# Changes to a minibinder against a lactose-specific PTS IIa component

The target is the lactose-specific IIa component of the PTS system from Erysipelotrichales.

Target sequence: MEELEISLMQIISYSGEARSLCFEALQSYRDGDKEAGRKQYKDAEENLYTAKRAHSRILKQSANGEFDQISLLMVHAEDQMMASEIIYQMTRELFHCMSETKG

Starting binder sequence: SDEVIKLLEKIASPGISAEEAEYYIKQIKKIFKENPDNIKYKEVTLDVEVLVLAVKNKDFKPLRKQARYIIFRLQ

This is the structural model for those sequences.
């Protein structure tokens, strides 16, 4: 149970950081600071990777039958990681749009 | 201007102690309890509990990241 709480905490906190960094990266890019934007996007990738590693531990625990019940915190961790993955991918697409637009 | 954001900024500070973080989390929870109709506070209540877990685990990197994320949600 202690290991589960640690994994959920890591998923949620690293996913949240990744998502906020994506929005910061887009803002930096819009402000003309592409160097900061690229760094923030790279930092977002690293945070998301850490969240995914913690999620792999949850999947292993589930496969070993270590969970009796689904908690709200587990649901929160799953939805936060998915939201961050989607926002991360959309951020990349928005960078392409911003680079191709002459506006 | 928002006292909750100022408290979260303190939690996100480098070198924050577990004792200091616990104090600031208590103040945040008090403000939430005093403002039961605040929708933004309701939406992040579970995320504030993640701060408690990070302090309990003495894991200061997740603590700072979670504090920054909650600030992002409140702005």
């Amino acid at each position: 149970m202690e290991e589960l709480e640690i994994s959920l905490m890591q998923i949620i906190s690293y996913s949240g950081e990744a998502r906020s960094l994506c929005f910061e990266a887009l803002q930096s890019y819009r402000d003309g600071d592409k160097e900061a934007g690229r760094k923030q996007y790279k930092d977002a990738e690293e945070n998301l990777y850490t969240a995914k590693r913690a999620h792999s531990r949850i999947l292993k625990q589930s496969a070993n039958g270590e969970f009796d019940q689904i908690s709200l915190l587990m649901v929160h961790a799953e939805d936060q990681m998915m939201a961050s993955e989607i926002i991360y991918q959309m951020t990349r697409e928005l960078f392409h749009c911003m680079s191709e637009t002459k506006g | 201007s928002d006292e909750v954001i100022k408290l979260l900024e303190k939690i996100a500070s480098p070198g924050i102690s577990a004792e200091e973080a616990e104090y600031y989390i208590k103040q945040i929870k008090k403000i939430f309890k005093e403002n039961p109709d605040n929708i933004k506070y309701k939406e992040v209540t579970l995320d504030v509990e993640v701060l408690v877990l990070a302090v309990k685990n003495k894991d200061f990197k997740p603590l700072r990241k979670q504090a920054r994320y909650i600030i992002f949600r409140l702005q």

Every structure and binding effect described here is computed rather than measured.

Trial 1. L53A+P62A+K65Y+F72Y is predicted to diminish binding greatly relative to the starting design. Originally, binder Leu53 and Pro62 lie against target Met9, and binder Phe72 against target Ser20 and Phe23. Binder Lys65 runs along target Ser13 and Tyr14, forming a salt bridge to Glu17 and a hydrogen bond to Asn47. Alanines offer less nonpolar surface and tyrosine lacks lysine's charge, but the variant cannot be placed reliably, so these are only possible causes.

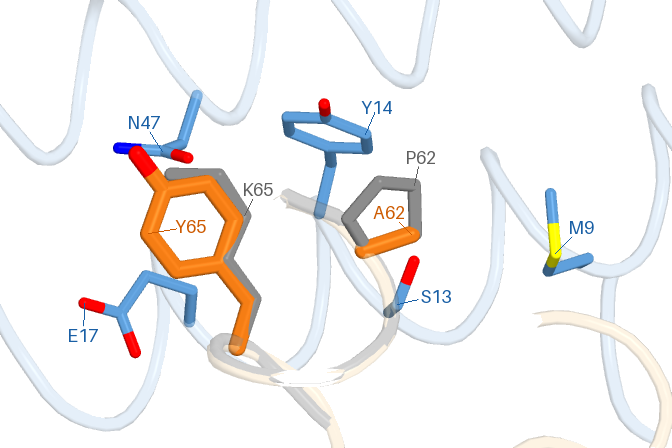
K65Y and P62A beside target Met9, Ser13, Tyr14, Glu17 and Asn47, with old side chains gray, new ones orange and target residues blue. Throughout, dashed lines are the polar contacts of just the one model drawn; only those that persist from model to model count as bonds in the text.

Trial 2. With A54D+K56Q+D59H, computed binding goes down sharply. In the starting design, binder Ala54 and Asp59 touch target Met9, while binder Lys56 pairs with target Glu5. No dependable complex emerges for the variant. Plausibly, aspartate is costly to bury beside a methionine, and neutral glutamine cannot replace the salt bridge.

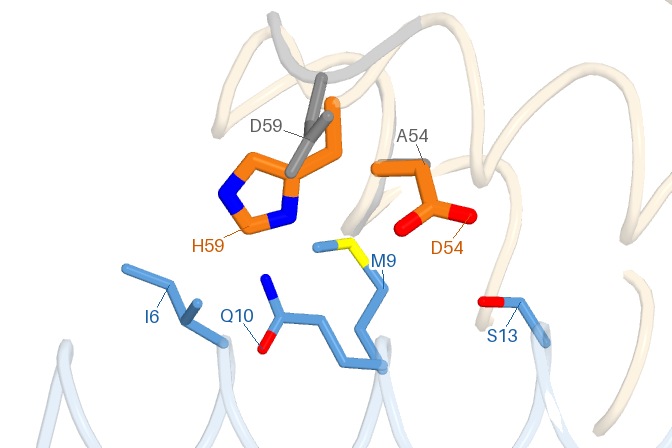
D59H and A54D, laid onto the earlier design's pose, near target Ile6, Met9, Gln10 and Ser13.

Trial 3. A54R+D59L+F72S makes the modelled interaction much weaker. The new contacts are uncertain. A long, charged arginine may fit poorly where alanine meets target Met9, and serine has little surface to replace the ring that lies on target Ser20 and Phe23.

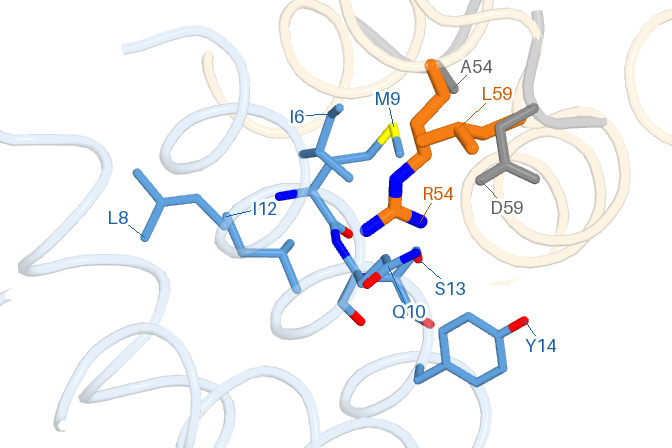
A54R and D59L, laid onto the earlier design's pose, with target Met9 and neighbors including Ile12 and Ser13.

Trial 4. L8A+N57Y+Q66T is predicted to boost binding, and all three changes carry forward into the best design so far. Binder Asn57 touches target Ile6 and Met9; the tyrosine replacing it spreads over target Glu2, Glu5 and Ile6 and hydrogen-bonds to Glu5. A broad ring with a polar tip seems suited to this partly acidic, partly nonpolar patch, although its effect is not isolated. Binder position 8 makes no lasting contact, and binder Thr66 only grazes target Ser13, on which the glutamine rested. Elsewhere, binder Leu53 gains contact with target Glu5, while binder Ala54 eases off target Met9 and binder Tyr69 loses its hydrogen bond to target Gln80.

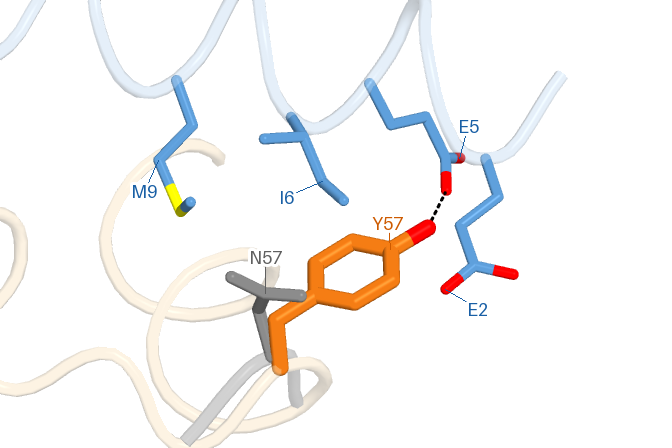
N57Y with target Glu2, Glu5, Ile6 and Met9.

Trial 5. After L46S+L53M+Y69Q, predicted binding is greatly reduced compared with the best design so far. Binder Leu46 covers target Leu72 and His76, whereas serine reaches only the histidine. Binder Met53 adds contact with target Met9 and Leu73, and binder position 69 trades a hydrogen bond to target Arg19 for one to Ser20. Binder Lys65 also loses its salt bridge, and binder Arg73 approaches the similarly charged target Arg19. Poorer packing and charge matching may outweigh what methionine adds.

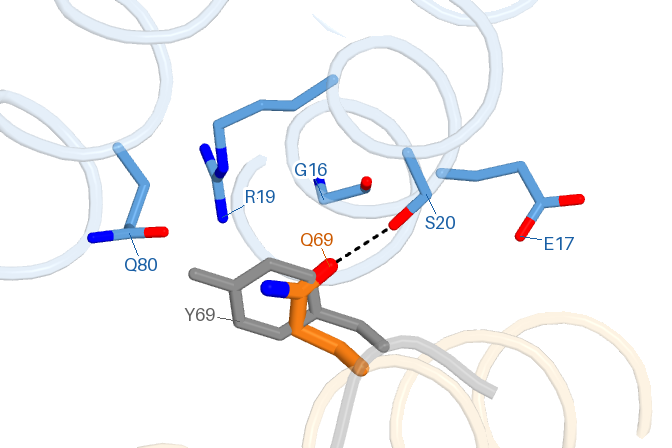
Y69Q with target Gly16, Glu17, Arg19, Ser20 and Gln80.

Trial 6. K6R+D37N+I39P leaves predicted binding essentially unchanged, and the changes are not kept. None of these binder positions holds a contact with the target before or after, which probably explains the lack of effect.

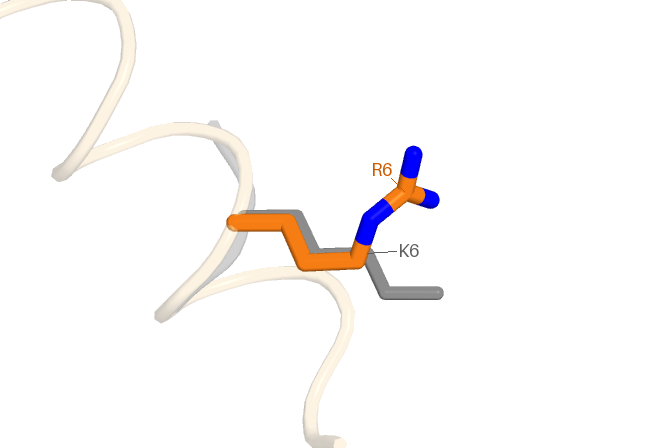
K6R, with no target residue close enough to be drawn.

Trial 7. D59V+P62L+K65M+F72M is expected to reduce affinity substantially. Binder Val59 still meets target Met9, and binder Leu62 extends from that residue to target Gln10, Ser13 and Tyr14. However, binder Met65 forms neither the salt bridge to target Glu17 nor the hydrogen bond to Asn47, and binder Arg68 also lets go of that glutamate. Binder Met72 leaves target Phe23 and only brushes Ser20. The wider contact at position 62 apparently cannot pay for these losses.

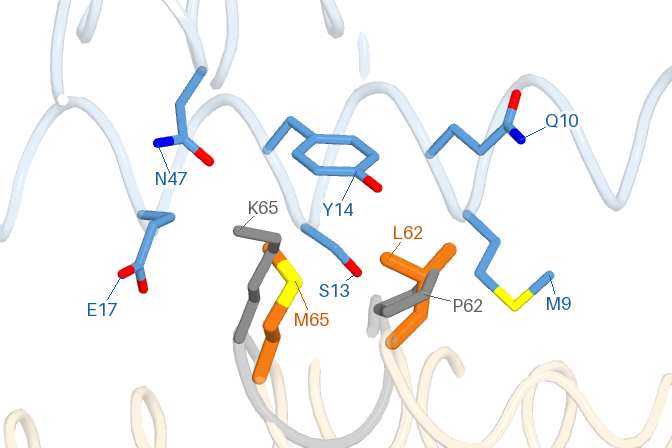
K65M and P62L with target Met9, Gln10, Ser13, Tyr14, Glu17 and Asn47.

Trial 8. With D37N+F60P+P62V+Y69G, the modelled interaction gets stronger, and all four changes join the best design so far. Binder Val62 keeps proline's contact with target Met9 and adds Gln10 and Ser13, a plausible source of the gain. Leucine reaches these residues too in trial 7, but here binder Lys65 and Phe72 remain. Binder Gly69 gives up the tyrosine's contacts with target Gly16 and Arg19, suggesting that they are dispensable. Binder positions 37 and 60 make no stable contact, and no single change can be credited.

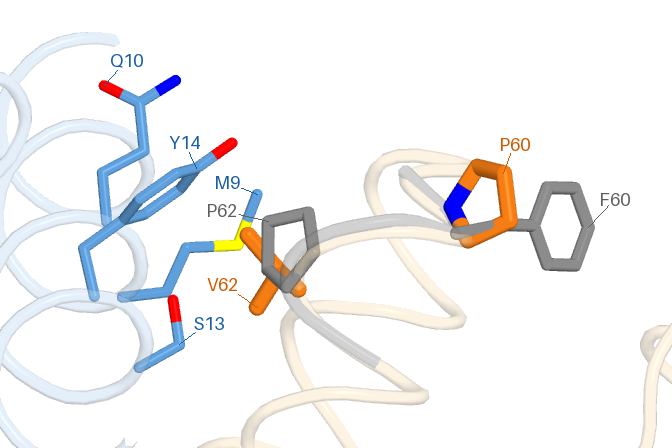
P62V and F60P with target Met9, Gln10, Ser13 and Tyr14.

Trial 9. For V50I+K56R+K65R+R68K, computed binding goes down steeply. Beforehand, binder Val50 sits against target Met9 and Ile12, and the three basic residues make polar links to target Glu5, Asn47 and Glu17. Each change preserves chemical class, so shape and reach may matter, but there is no trustworthy pose to show where.

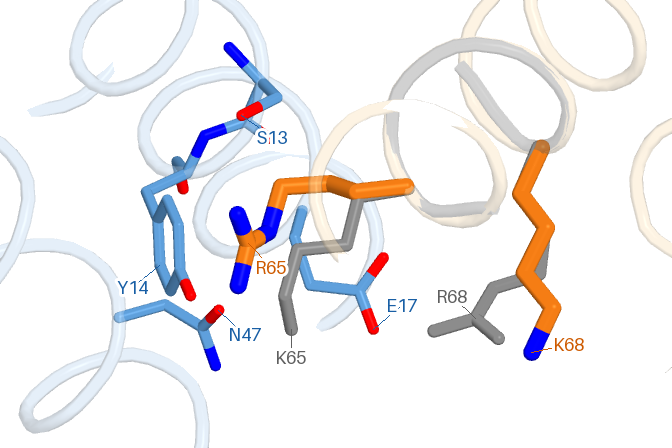
K65R and R68K, laid onto the earlier design's pose, with target Ser13, Tyr14, Glu17 and Asn47.

Trial 10. L53F+Y57I+R73Q is predicted to diminish binding markedly. Binder Ile57 retains only target Met9, losing the tyrosine's hydrogen bond and its spread over target Glu2, Glu5 and Ile6. The neighboring salt bridge from binder Lys56 disappears too, although binder Arg68 gains one with target Glu24. Binder Phe53 has the same partners as leucine and position 73 has no steady ones, which makes the missing tyrosine the likeliest cause.

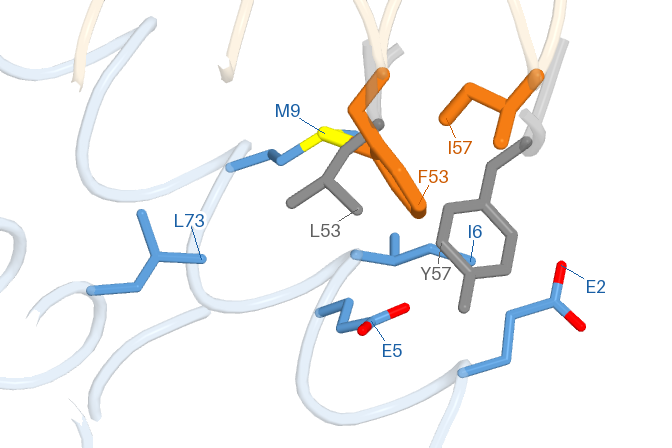
Y57I and L53F with target Glu2, Glu5, Ile6, Met9 and Leu73.

Trial 11. L53I+D59E+R68E+F72L is expected to reduce affinity greatly. Its arrangement on the target is unresolved. Glutamate at binder position 68 would turn a salt bridge with target Glu17 into a repulsion, and the other changes may disturb the fit around target Met9 and Phe23.

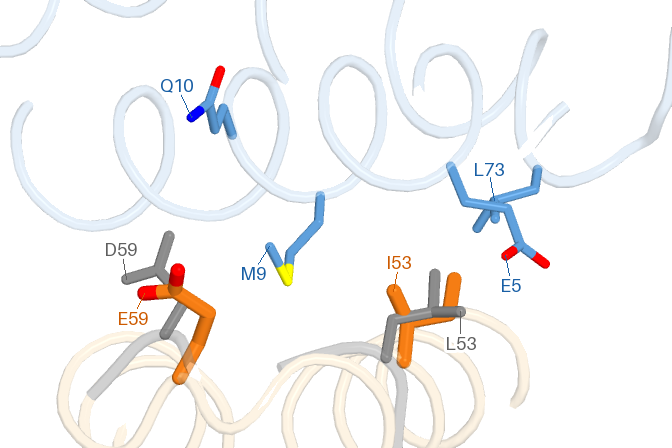
L53I and D59E with target Glu5, Met9, Gln10 and Leu73.

Trial 12. Under L46F+L53E+F72I, the modelled interaction gets far weaker. With no reliable pose, only the old contacts offer clues. Binder Glu53 would put a negative charge beside target Glu5 and Met9. Phenylalanine may crowd target Leu72 and His76, and isoleucine removes the aromatic partner of target Phe23.

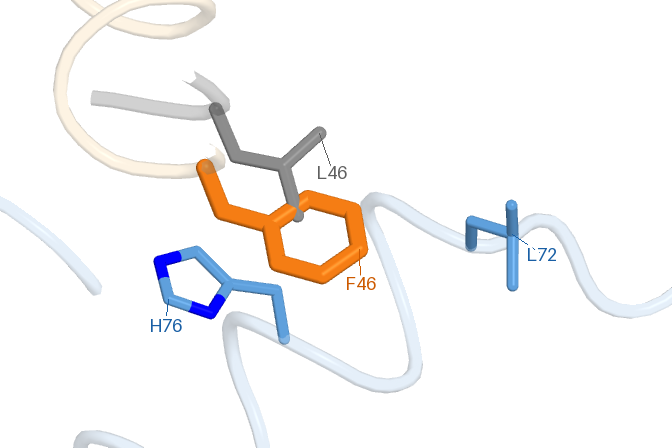
L46F with target Leu72 and His76.

Trial 13. L46V+D59N+K65R leaves predicted binding much reduced. Binder Arg65 forms a salt bridge with target Glu17, but abandons lysine's place along target Ser13, Tyr14 and Asn47 and ends up near the positive target Arg19. Binder Asn59 exchanges target Met9 for a hydrogen bond to Ser13. Some contacts appear, including binder Val46 with target Leu73, while binder Asp47 loses its bond to target His76 and binder Val50 leaves target Met9. The interface seems to shift into a less favorable fit.

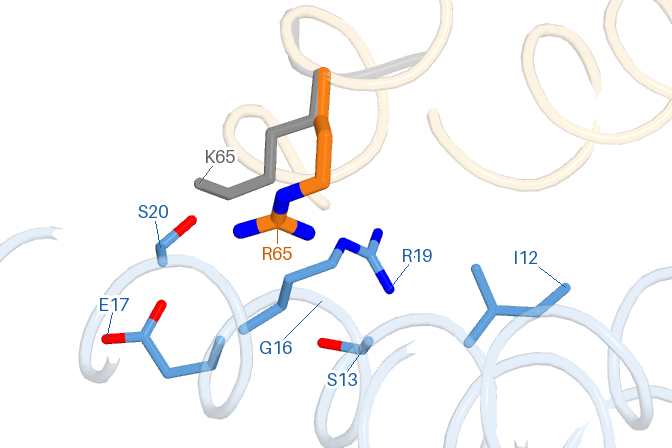
K65R, with the old binder laid onto the new pose, near target Ser13, Gly16, Glu17 and Arg19.

Trial 14. With D47R+D59E+F72L, computed binding goes down a long way. Binder Asp47 hydrogen-bonds to target His76; arginine loses that bond and sits near target Arg19, where repulsion is likely. Binder Glu59 stays on target Met9, but binder Leu72 loses target Phe23 and scarcely reaches Ser20. Both the charge reversal and the lost ring could contribute.

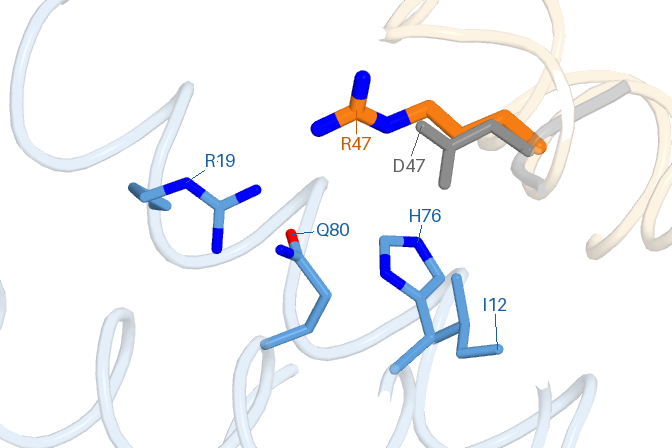
D47R with target Ile12, Arg19, His76 and Gln80.

Trial 15. L46T+D47Q+L53R is predicted to diminish binding severely. Binder Gln47 preserves the hydrogen bond to target His76, but binder Thr46 loses target Leu72, as serine does in trial 5. Binder Arg53 gives up packing against target Met9 and pairs with Glu5, while binder Lys56 loses that same pairing. The result appears to be less nonpolar contact with no net gain in charge pairing.

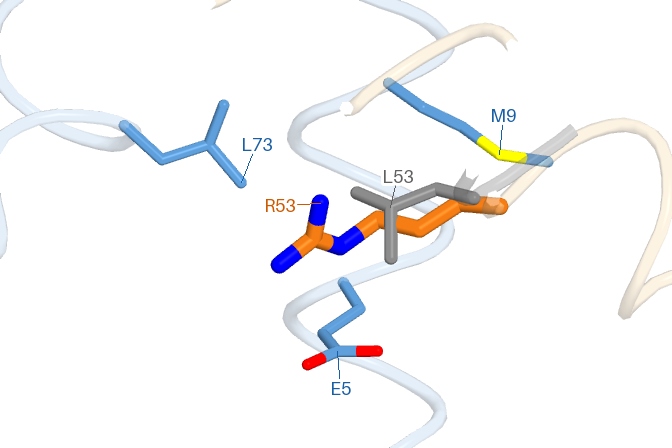
L53R with target Glu5, Met9 and Leu73.

Trial 16. D47E+A54P+Y57R+K65Y makes the modelled interaction far weaker. The variant has no convincing placement. Proline may distort the binder's third helix, which supplies much of the interface, and the other changes replace the partners of target His76, Glu2 and Asn47.

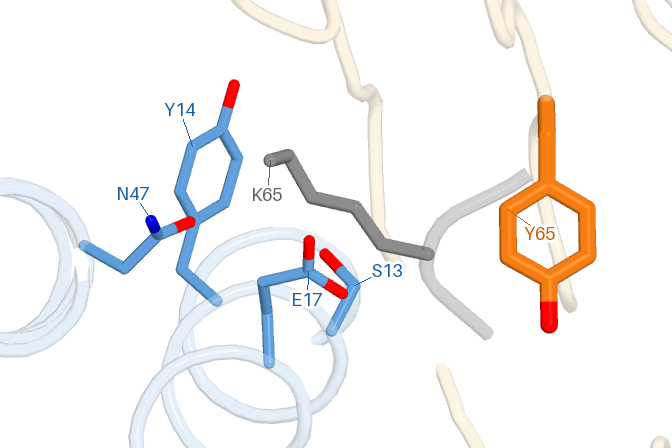
K65Y, laid onto the earlier design's pose, with target Ser13, Tyr14, Glu17 and Asn47.

Trial 17. D47H+Y57R+K65H is expected to reduce affinity sharply. The new contacts are again uncertain, but altering these three binder positions is costly even without the proline of trial 16. Arginine might seem a match for target Glu2 and Glu5, yet may not reproduce tyrosine's packing, and histidine lacks both aspartate's negative charge and lysine's reach.

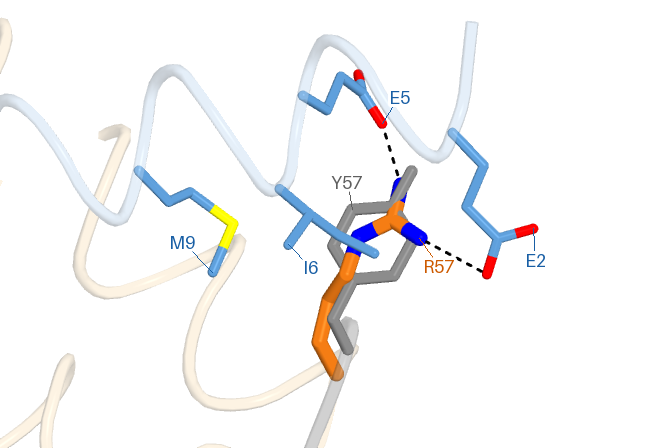
Y57R with target Glu2, Glu5, Ile6 and Met9.

The best design overall comes from trial 8 and carries L8A+D37N+N57Y+F60P+P62V+Q66T+Y69G. Its predicted binding is greatly improved over the start, and its interface is modelled with confidence.

Final binder sequence: SDEVIKLAEKIASPGISAEEAEYYIKQIKKIFKENPNNIKYKEVTLDVEVLVLAVKYKDPKVLRKTARGIIFRLQ

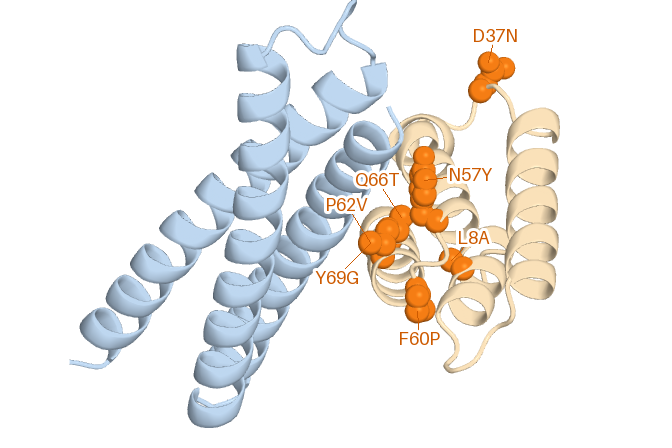
The final complex, with the target pale blue, the binder pale orange and side chains that differ from the start as orange spheres.

The predictions favor a binder that surrounds target Met9 with nonpolar side chains, here Val50, Leu53 and Val62, with binder Asp59 alongside. Near target Glu2, Glu5 and Ile6, they favor a hydrogen-bonding aromatic and a positive charge, supplied by binder Tyr57 and Lys56. Binder Lys65 provides a long side chain along target Ser13 and Tyr14 with a bond to Asn47, and binder Arg68 a countercharge for target Glu17. Binder Phe72 gives target Phe23 an aromatic partner, binder Leu46 covers target Leu72 and His76, and binder Asp47 hydrogen-bonds to that histidine. Binder position 69 can do without a side chain.

The predictions disfavor like charges near target Glu5, Glu17 or Arg19, charged residues at binder positions 53 and 54, small polar residues at 46, and loss of the rings at 57 and 72. Even conservative swaps at the interface can be costly. Because every trial combines changes, each preference for a single position remains an inference.